# Shaping a minibinder against a MarR family regulator

The target is a DNA-binding transcriptional regulator of the MarR family: MELHDCMNFLLSVSQNKVFKHFSKLLQEYKLTPAQYGVLNCLWQDGALSPKQIGALLHLEAPTVSGILDRMQKADLIERSIDENSRRNVWVIPTEKANAMKDPIEKVTQQLNTVVLKDLADDETLVLKKALTTIITSDFHEDV

The starting design is a 63-residue minibinder: DNSALVGDIKDIILQRARSIKDPEDAKKYAIEQINMYKKGYDASPKTKKQMEKALQKILKKLQ

Predicted complex (target, then binder):
Amino acid sequence: MELHDCMNFLLSVSQNKVFKHFSKLLQEYKLTPAQYGVLNCLWQDGALSPKQIGALLHLEAPTVSGILDRMQKADLIERSIDENSRRNVWVIPTEKANAMKDPIEKVTQQLNTVVLKDLADDETLVLKKALTTIITSDFHEDV
Amino acid sequence: DNSALVGDIKDIILQRARSIKDPEDAKKYAIEQINMYKKGYDASPKTKKQMEKALQKILKKLQ
């Protein structure tokens, strides 16, 4: 199999290229791509637990905890403890984070314009569907 | 200052490396990923040092 037919190679190089560009665009807002992912979940779904955020972002608990710690230090999120259970933590965005919502939406549109500029609209739709299918697919041997 | 970005990269690389069964392959993966981020960003000397420190933290946790 030639390298350009290897899915692991195609995805790895593509992800690094997109991540570099997105990180650069977000730098003006002192925001990382992972922090954007957290904020997007909160803007879409409202208050979420760290476990719910991890499930949505495909991140494990230690990873989510590290990202949230850095976001709290940057005044991007607040954590609150459920009055009925000290083990329940809810994450909400701050007013600082909410003020970024509209500008960040424009940044993500700008990213997609650059990343997708040489693809036809039907190619873009197929690409997004294919990637989503891979993300949700079970790679177990039962197939 | 890229300390949050480096922290996020470190945590995500560690998570992925821990899913690799062979300890030596997990270490090789982490080294390759950190080097890719260092080169792909044209990172400042400060950011490159932060990436190198992040790698050492990852390697300690993979032992």

The site on the target is mostly helical. One stretch, from S12 to Q27, carries the aromatic F19 among polar neighbours such as N16, K20 and S23. A second runs from T32 to Q35, and a third leads from a loop at H58, L59 and E60 into a helix bearing T63 and R70. The binder meets this surface with its first two helices.

All structures and binding outcomes here are computed predictions, and none comes from a laboratory measurement. Each candidate adds substitutions to the best design so far, called the parent sequence, and is compared with it. Substitutions are always in the binder.

## Candidate 1: L5A/G7P

In helix 1, L5 rests against target F19 and T32, while the G7 backbone hydrogen-bonds to target R70. L5A/G7P is predicted to be unfavorable for binding.

Alanine reaches only T32, and proline touches R70 without the hydrogen bond. The binder's N-terminus gains bonds to target S23 and Q27, but its G40 loses one to target K20. The losses apparently outweigh the gains, and the parent sequence stays.

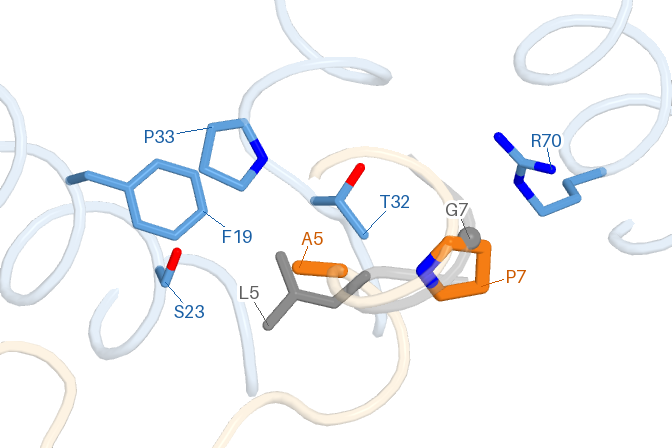
L5A/G7P near target F19, T32 and R70, with old side chains in gray, new ones in orange and target residues in blue. Throughout, dashed lines are the polar contacts of just the one model drawn; the text follows the consensus of the predictions, so the two can differ.

## Candidate 2: I9F/Y41F

I9 in helix 1 contacts target F19, and Y41 in helix 2 lies against target K20 and S23. In the prediction, I9F/Y41F weakens binding.

Binder F9 finds no lasting partner, and F41 only grazes target F19 and S23. A ring may fit poorly at position 9, or the tyrosine hydroxyl may help seat position 41.

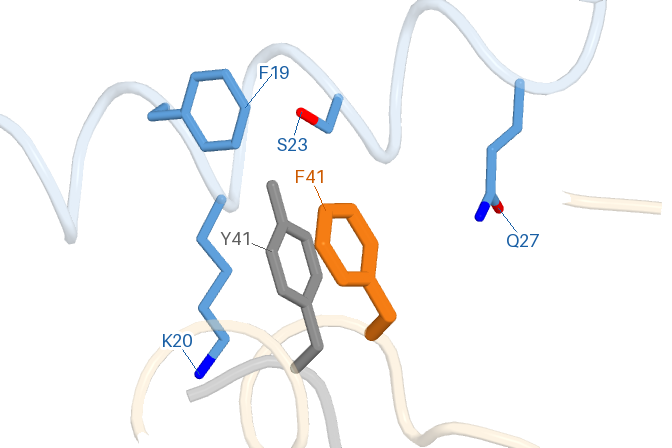
Y41F beside target F19, K20, S23 and Q27.

## Candidate 3: D8T/Y41E

D8, in helix 1, hydrogen-bonds to target T32, touches A34 and forms a salt bridge with R70. Binder Y41 leans on target K20 and S23. The D8T/Y41E variant is predicted to associate far less readily than the parent sequence.

No reliable bound arrangement emerges, so the new contacts are unknown. Threonine lacks the charge for a salt bridge and glutamate lacks a broad packing face, so either could be responsible.

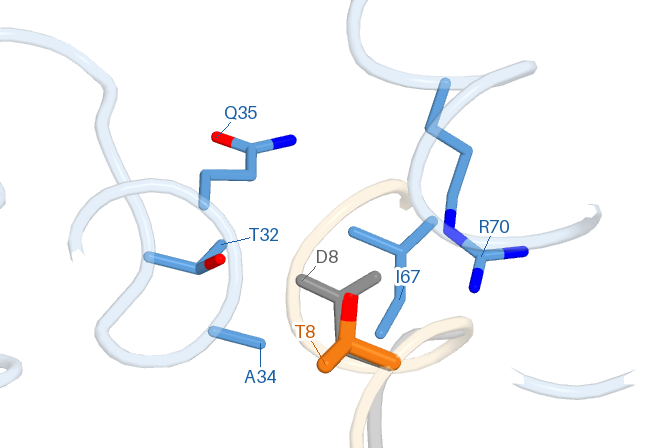
D8T overlaid on the parent's pose, near target T32, A34 and R70.

## Candidate 4: N2Q/G7R

N2, in the binder's opening loop, brushes target Q27, and G7 bonds through its backbone to target R70. N2Q/G7R is modelled as a much weaker binder.

Glutamine remains marginal. The new arginine lies against R70 without the backbone bond, and binder D11 loses touch with target T63. Placing two positive charges together probably adds to the cost.

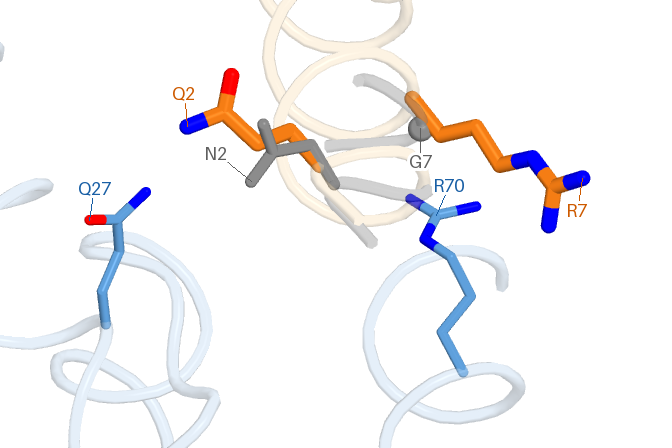
N2Q/G7R with target Q27 and R70.

## Candidate 5: A4D/G40N

A4 in helix 1 only skims target T32, Q35 and R70. In helix 2, the G40 backbone bonds to target K20. A4D/G40N is computed to be roughly neutral for binding.

Aspartate adds a hydrogen bond to Q35 and settles against R70, while asparagine preserves the K20 bond. The contacts do not explain why no benefit follows, and neither substitution is kept.

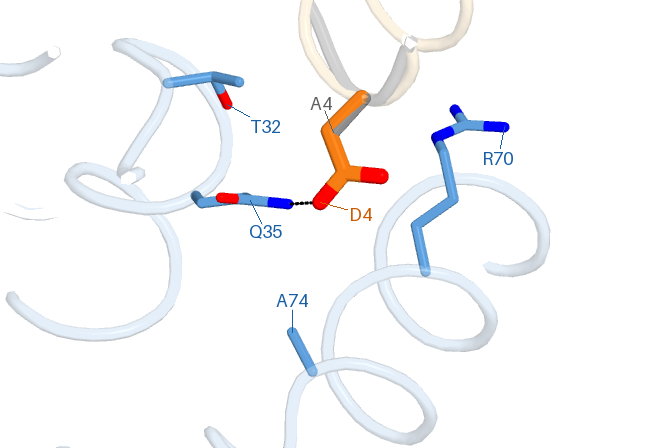
A4D among target T32, Q35 and R70.

## Candidate 6: N2H/I9N

Binder N2 makes glancing contact with target Q27, and I9 sits against target F19. N2H/I9N is expected to weaken binding.

Histidine gains a hydrogen bond to Q27, but asparagine hardly reaches F19. Hydrophobic contact with that ring seems to be worth more than an extra polar bond from the loop.

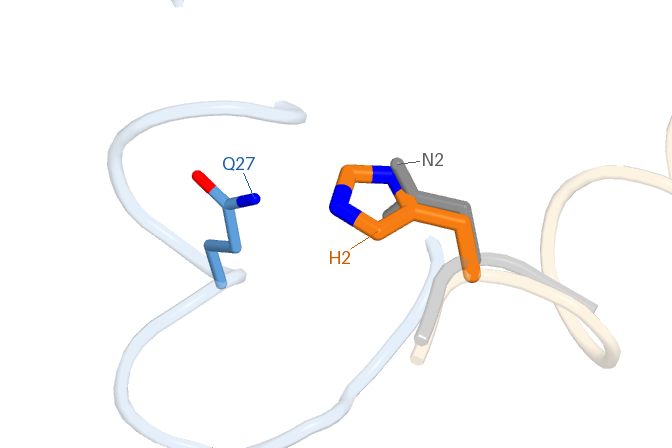
N2H next to target Q27.

## Candidate 7: G7W/Y37W

G7 offers its backbone to target R70, and Y37 in helix 2 rests on target F19. With G7W/Y37W, the modelled binder associates less readily.

Binder W37 keeps F19 and also reaches target N16, whereas W7 trades the R70 hydrogen bond for packing. Proline and arginine lose the same bond, which makes position 7 the likelier culprit.

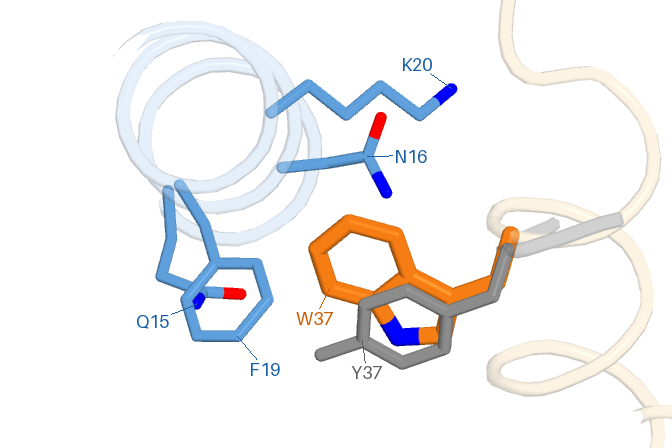
Y37W alongside target Q15, N16, F19 and K20.

## Candidate 8: G7E/D8W/M36H/Y37M

Binder G7 and D8 both engage target R70, with D8 also holding T32 and A34. In helix 2, M36 touches target N16 and Y37 touches target F19. G7E/D8W/M36H/Y37M is a far weaker predicted binder.

It cannot be placed on the target with confidence. Four changes obscure the cause, though a bulky tryptophan in the polar niche of D8 is a plausible one.

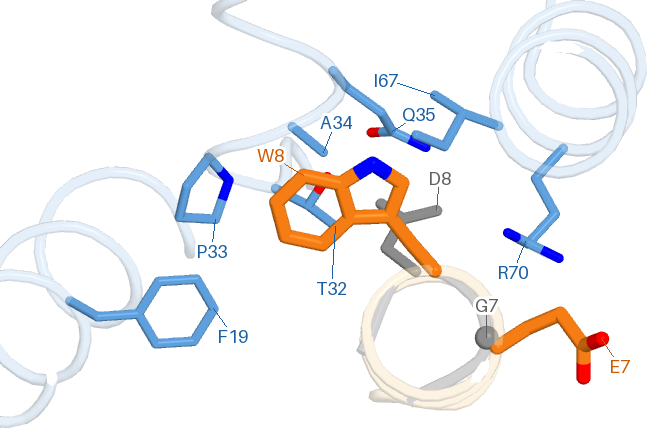
G7E/D8W superimposed on the parent's pose, near target T32, A34 and R70.

## Candidate 9: Y37K/G40Y

On helix 2, Y37 contacts target F19 and the G40 backbone bonds to target K20. Y37K/G40Y is predicted to be favorable for binding and becomes the parent sequence.

Lysine still lies against F19 and adds hydrogen bonds to target Q15 and N16. Its hydrocarbon stem and charged tip seem well matched to a ring with polar neighbours. Tyrosine gives up the K20 bond but covers target N16 and K17. Either substitution, or both, could supply the gain.

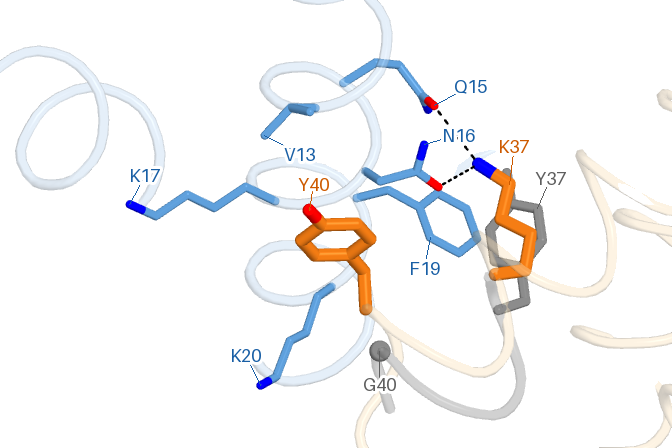
Y37K/G40Y facing target Q15, N16, K17, F19 and K20.

## Candidate 10: D8R/I9V

Binder D8 ties together target T32, A34 and R70, while its neighbour I9 meets target F19. D8R/I9V sharply weakens computed binding.

The variant has no dependable pose. Reversing the charge at position 8 would turn attraction to R70 into repulsion, and the shorter valine may cover less of F19.

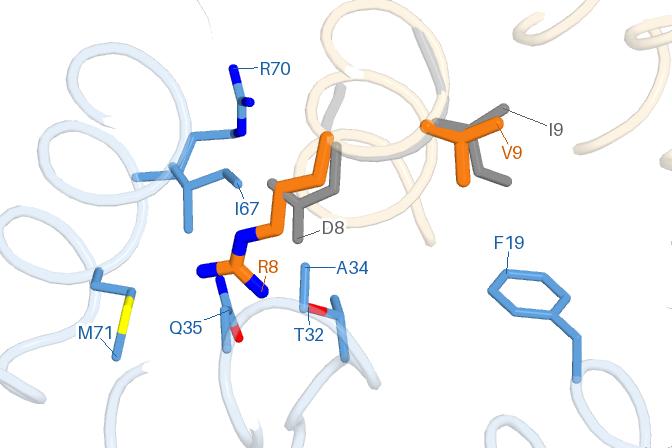
D8R/I9V laid onto the parent's pose, with target F19, T32, A34 and R70.

## Candidate 11: K37L/Y40W

Binder K37 bonds to target Q15 and N16 and touches F19, while Y40 lies over target N16 and K17. The K37L/Y40W variant is expected to associate less readily.

Leucine retains F19, but its side chain cannot hydrogen-bond. Tryptophan shifts to target K20, with packing and a backbone bond, and binder M36 loses target S12. This suggests that lysine's polar tip matters, although the tryptophan may share the blame.

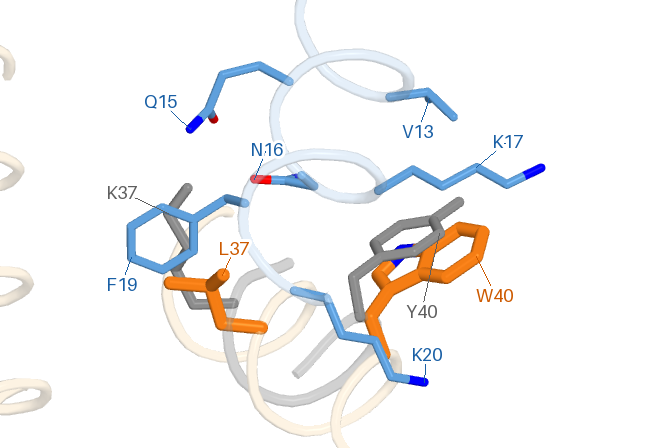
K37L/Y40W beside target Q15, N16, F19 and K20.

## Candidate 12: N2D/A4D/L14E/R16Q

Binder N2 grazes target Q27, and A4 grazes target T32, Q35 and R70. L14 and R16, in helix 1, have no consistent target partner. N2D/A4D/L14E/R16Q is modelled as a stronger binder, and all four substitutions carry forward.

Only D4 gains contacts, bonding to Q35 and resting against R70, as it does without net benefit in candidate 5. Each substitution makes the binder more negative, which might suit a site containing K20, K24 and R70, but the contacts alone leave the cause open.

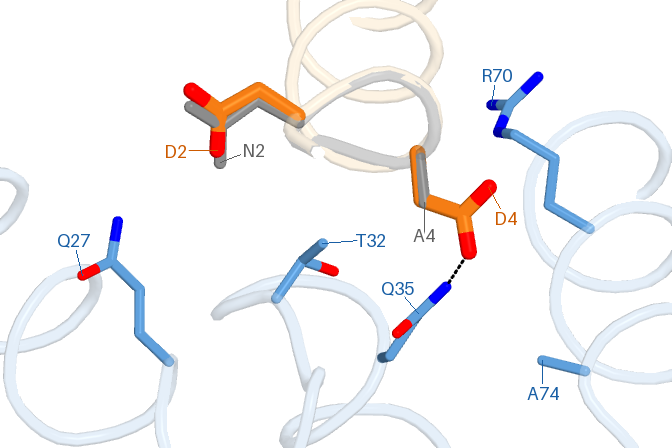
N2D/A4D near target Q27, T32, Q35 and R70.

## Candidate 13: G7Q/D8E

The binder holds target R70 through the G7 backbone and the D8 salt bridge, with D8 also meeting target T32 and A34. G7Q/D8E is unfavorable for predicted binding.

Glutamate bonds to T32 and the A34 backbone but loses the salt bridge, and glutamine merely lies against R70. Binder D4 also loses its bond to target Q35, and D11 its contact with target T63. Charge alone may be insufficient at position 8, where aspartate's shorter reach seems to fit.

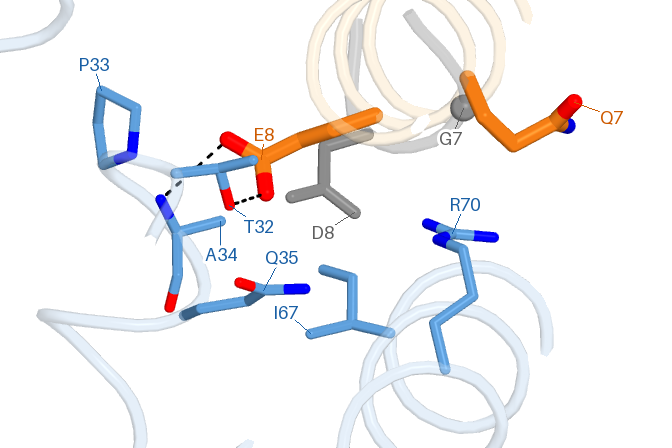
G7Q/D8E among target T32, A34, Q35 and R70.

## Candidate 14: Q15R/M36F

The binder's Q15, in helix 1, nestles against target L59 and E60, bonding to the E60 backbone and to T63. Binder M36 touches target S12 and N16. Q15R/M36F is computed to weaken binding greatly.

No trustworthy pose is available to inspect. Arginine may be too long to reproduce glutamine's bonds, and a rigid ring may fit worse than flexible methionine.

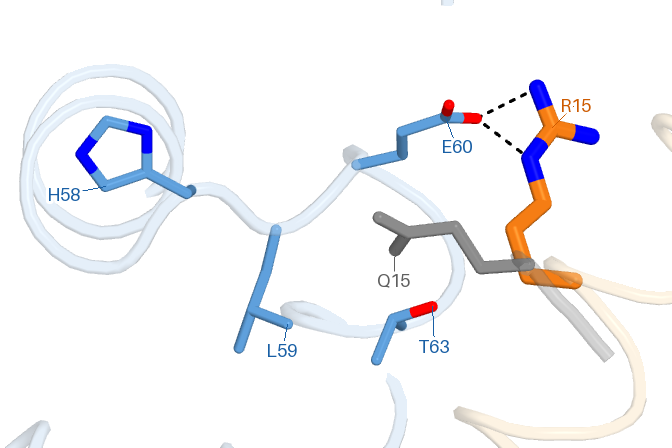
Q15R with target H58, L59, E60 and T63.

## Candidate 15: D8I/Q15L

Binder D8 makes polar links to target T32 and R70, and binder Q15 to target E60 and T63. The D8I/Q15L variant is predicted to associate much less readily.

Its placement is uncertain. Neither hydrophobic side chain can make those links, so helix 1 probably loses its grip on both patches.

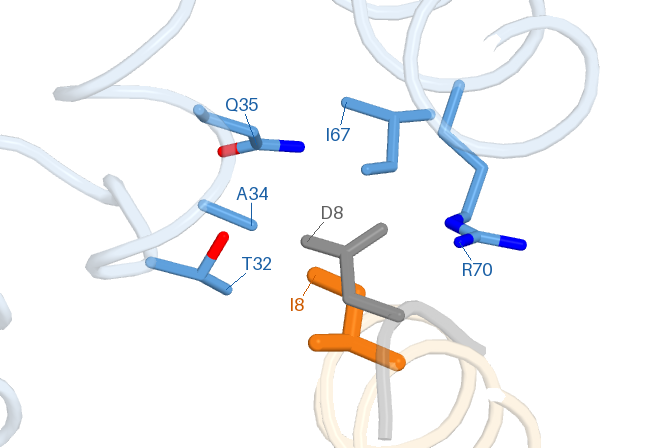
D8I beside target T32, A34 and R70.

## Candidate 16: I9L/S19K

Binder I9 contacts target F19, while S19, further along helix 1, has no stable contact. I9L/S19K is a stronger binder in the prediction and becomes the parent sequence.

Leucine maintains the F19 contact, and lysine forms a salt bridge with target E60. Hydrogen bonds also appear from binder D2 to target Q27 and from the D11 backbone to target T63. The salt bridge is an appealing explanation, though leucine may also seat the helix better.

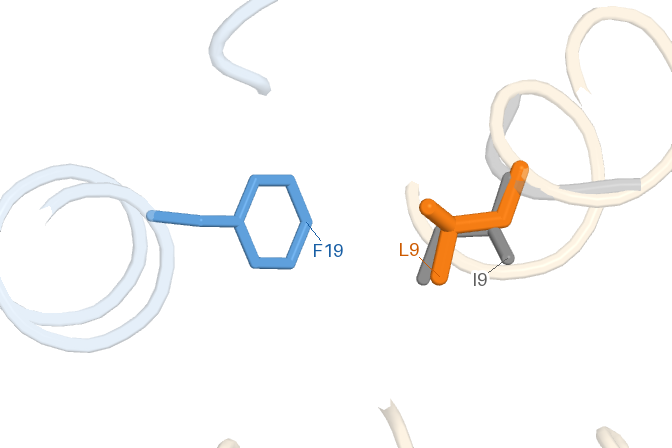
I9L next to target F19.

## Candidate 17: D4F/L5I

Binder D4 bonds to target Q35 and touches R70, and L5 spans target F19 and T32. D4F/L5I is modelled as strongly unfavorable for binding.

Phenylalanine moves to target K30, L31 and T32, while isoleucine keeps only T32. Binder D8 exchanges target A34 for Q35 and I67, and the recently gained D2 and D11 bonds disappear. Together these changes suggest that helix 1 sits less well.

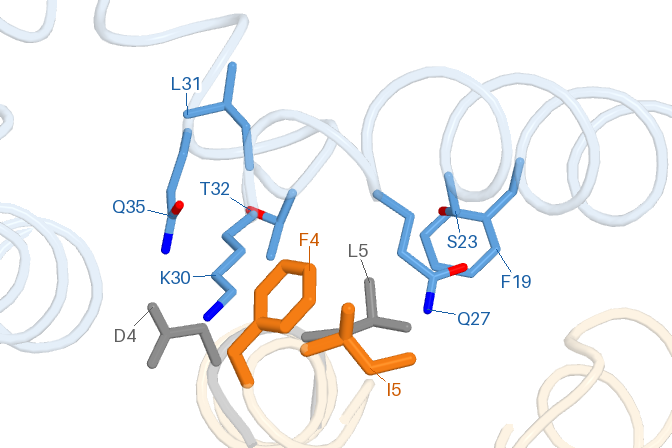
D4F/L5I near target F19, K30, L31, T32 and Q35.

## Candidate 18: D2R/D8W

Binder D2 bonds to target Q27, and D8 engages target T32, A34 and R70. D2R/D8W is expected to weaken binding severely.

As with the tryptophan in candidate 8, no convincing complex results. Losing the D8 interactions is the likelier cause, although the charge reversal at position 2 could contribute.

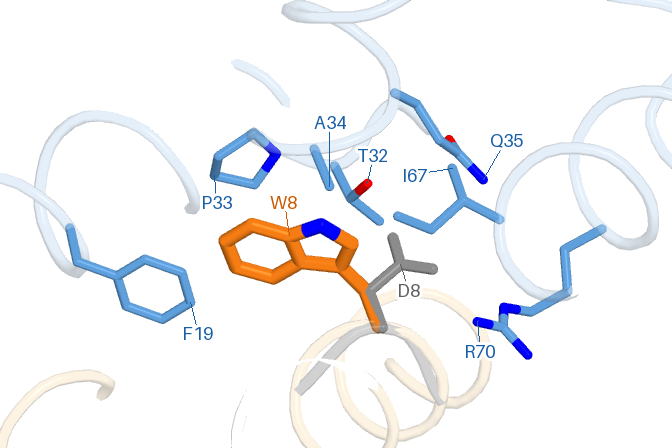
D8W overlaid on the parent's pose, beside target T32, A34 and R70.

## Candidate 19: D8E/L9F/Q15L/Y41N

In helix 1, D8 holds target T32, A34 and R70, L9 meets target F19, and Q15 engages target L59, E60 and T63. Binder Y41 now lies against target S23 and K24 and bonds to Q27. D8E/L9F/Q15L/Y41N is computed to associate far less readily.

Its pose is too uncertain to read. E8, F9 and L15 each appear in earlier unfavorable candidates, so their costs may add to that of removing the tyrosine ring.

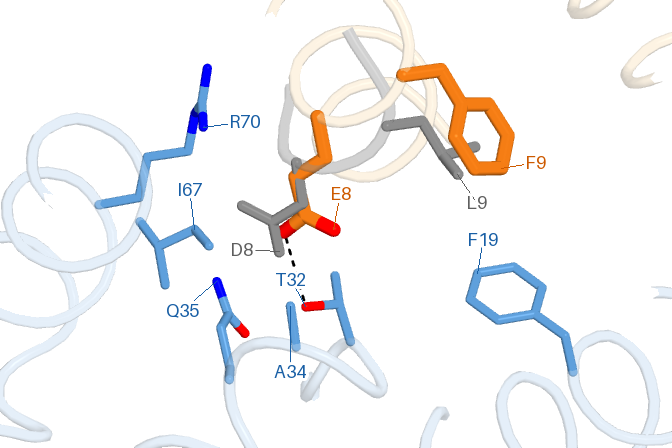
D8E/L9F with target F19, T32, A34 and R70.

## What this target wants from a binder

The best design overall is candidate 16: DDSDLVGDLKDIIEQQARKIKDPEDAKKYAIEQINMKKKYYDASPKTKKQMEKALQKILKKLQ

It combines Y37K/G40Y, N2D/A4D/L14E/R16Q and I9L/S19K. Its predicted binding is far better than that of the starting design, and its interface is modelled with confidence.

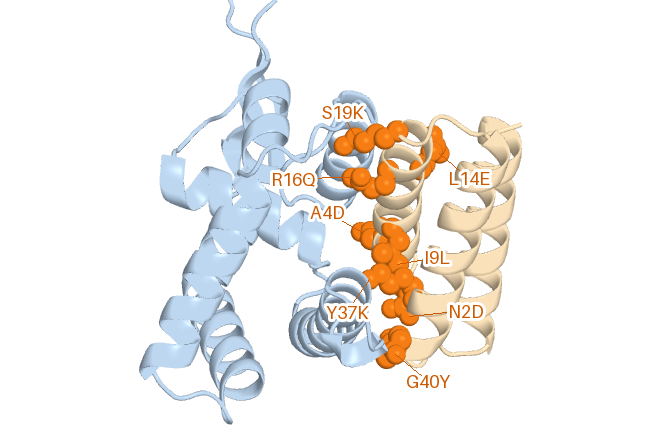
The final complex, with the target in pale blue, the binder in pale orange and side chains that differ from the start as orange spheres.

The predictions favor an acidic face on helix 1 around target R70. Binder D8 and D11 supply salt bridges, G7 adds a backbone bond, and D4 reaches target Q35. Further along, they favor glutamine at binder position 15 for target T63 and the E60 backbone, with lysine at 19 to meet the E60 charge.

Around target F19, the favored side chains have aliphatic surfaces: leucines at binder positions 5 and 9, and lysine at 37, whose tip can also bond to target Q15 and N16. Methionine at 36 and tyrosines at 40 and 41 extend the packing along that target helix.

Because substitutions always come in groups here, single-position lessons remain inferences. Still, every candidate that replaces binder G7, D8, Q15 or Y41 fares worse. The predictions favor keeping those residues, avoiding aromatic or polar side chains at position 9, and preserving the reach of position 5 to target F19.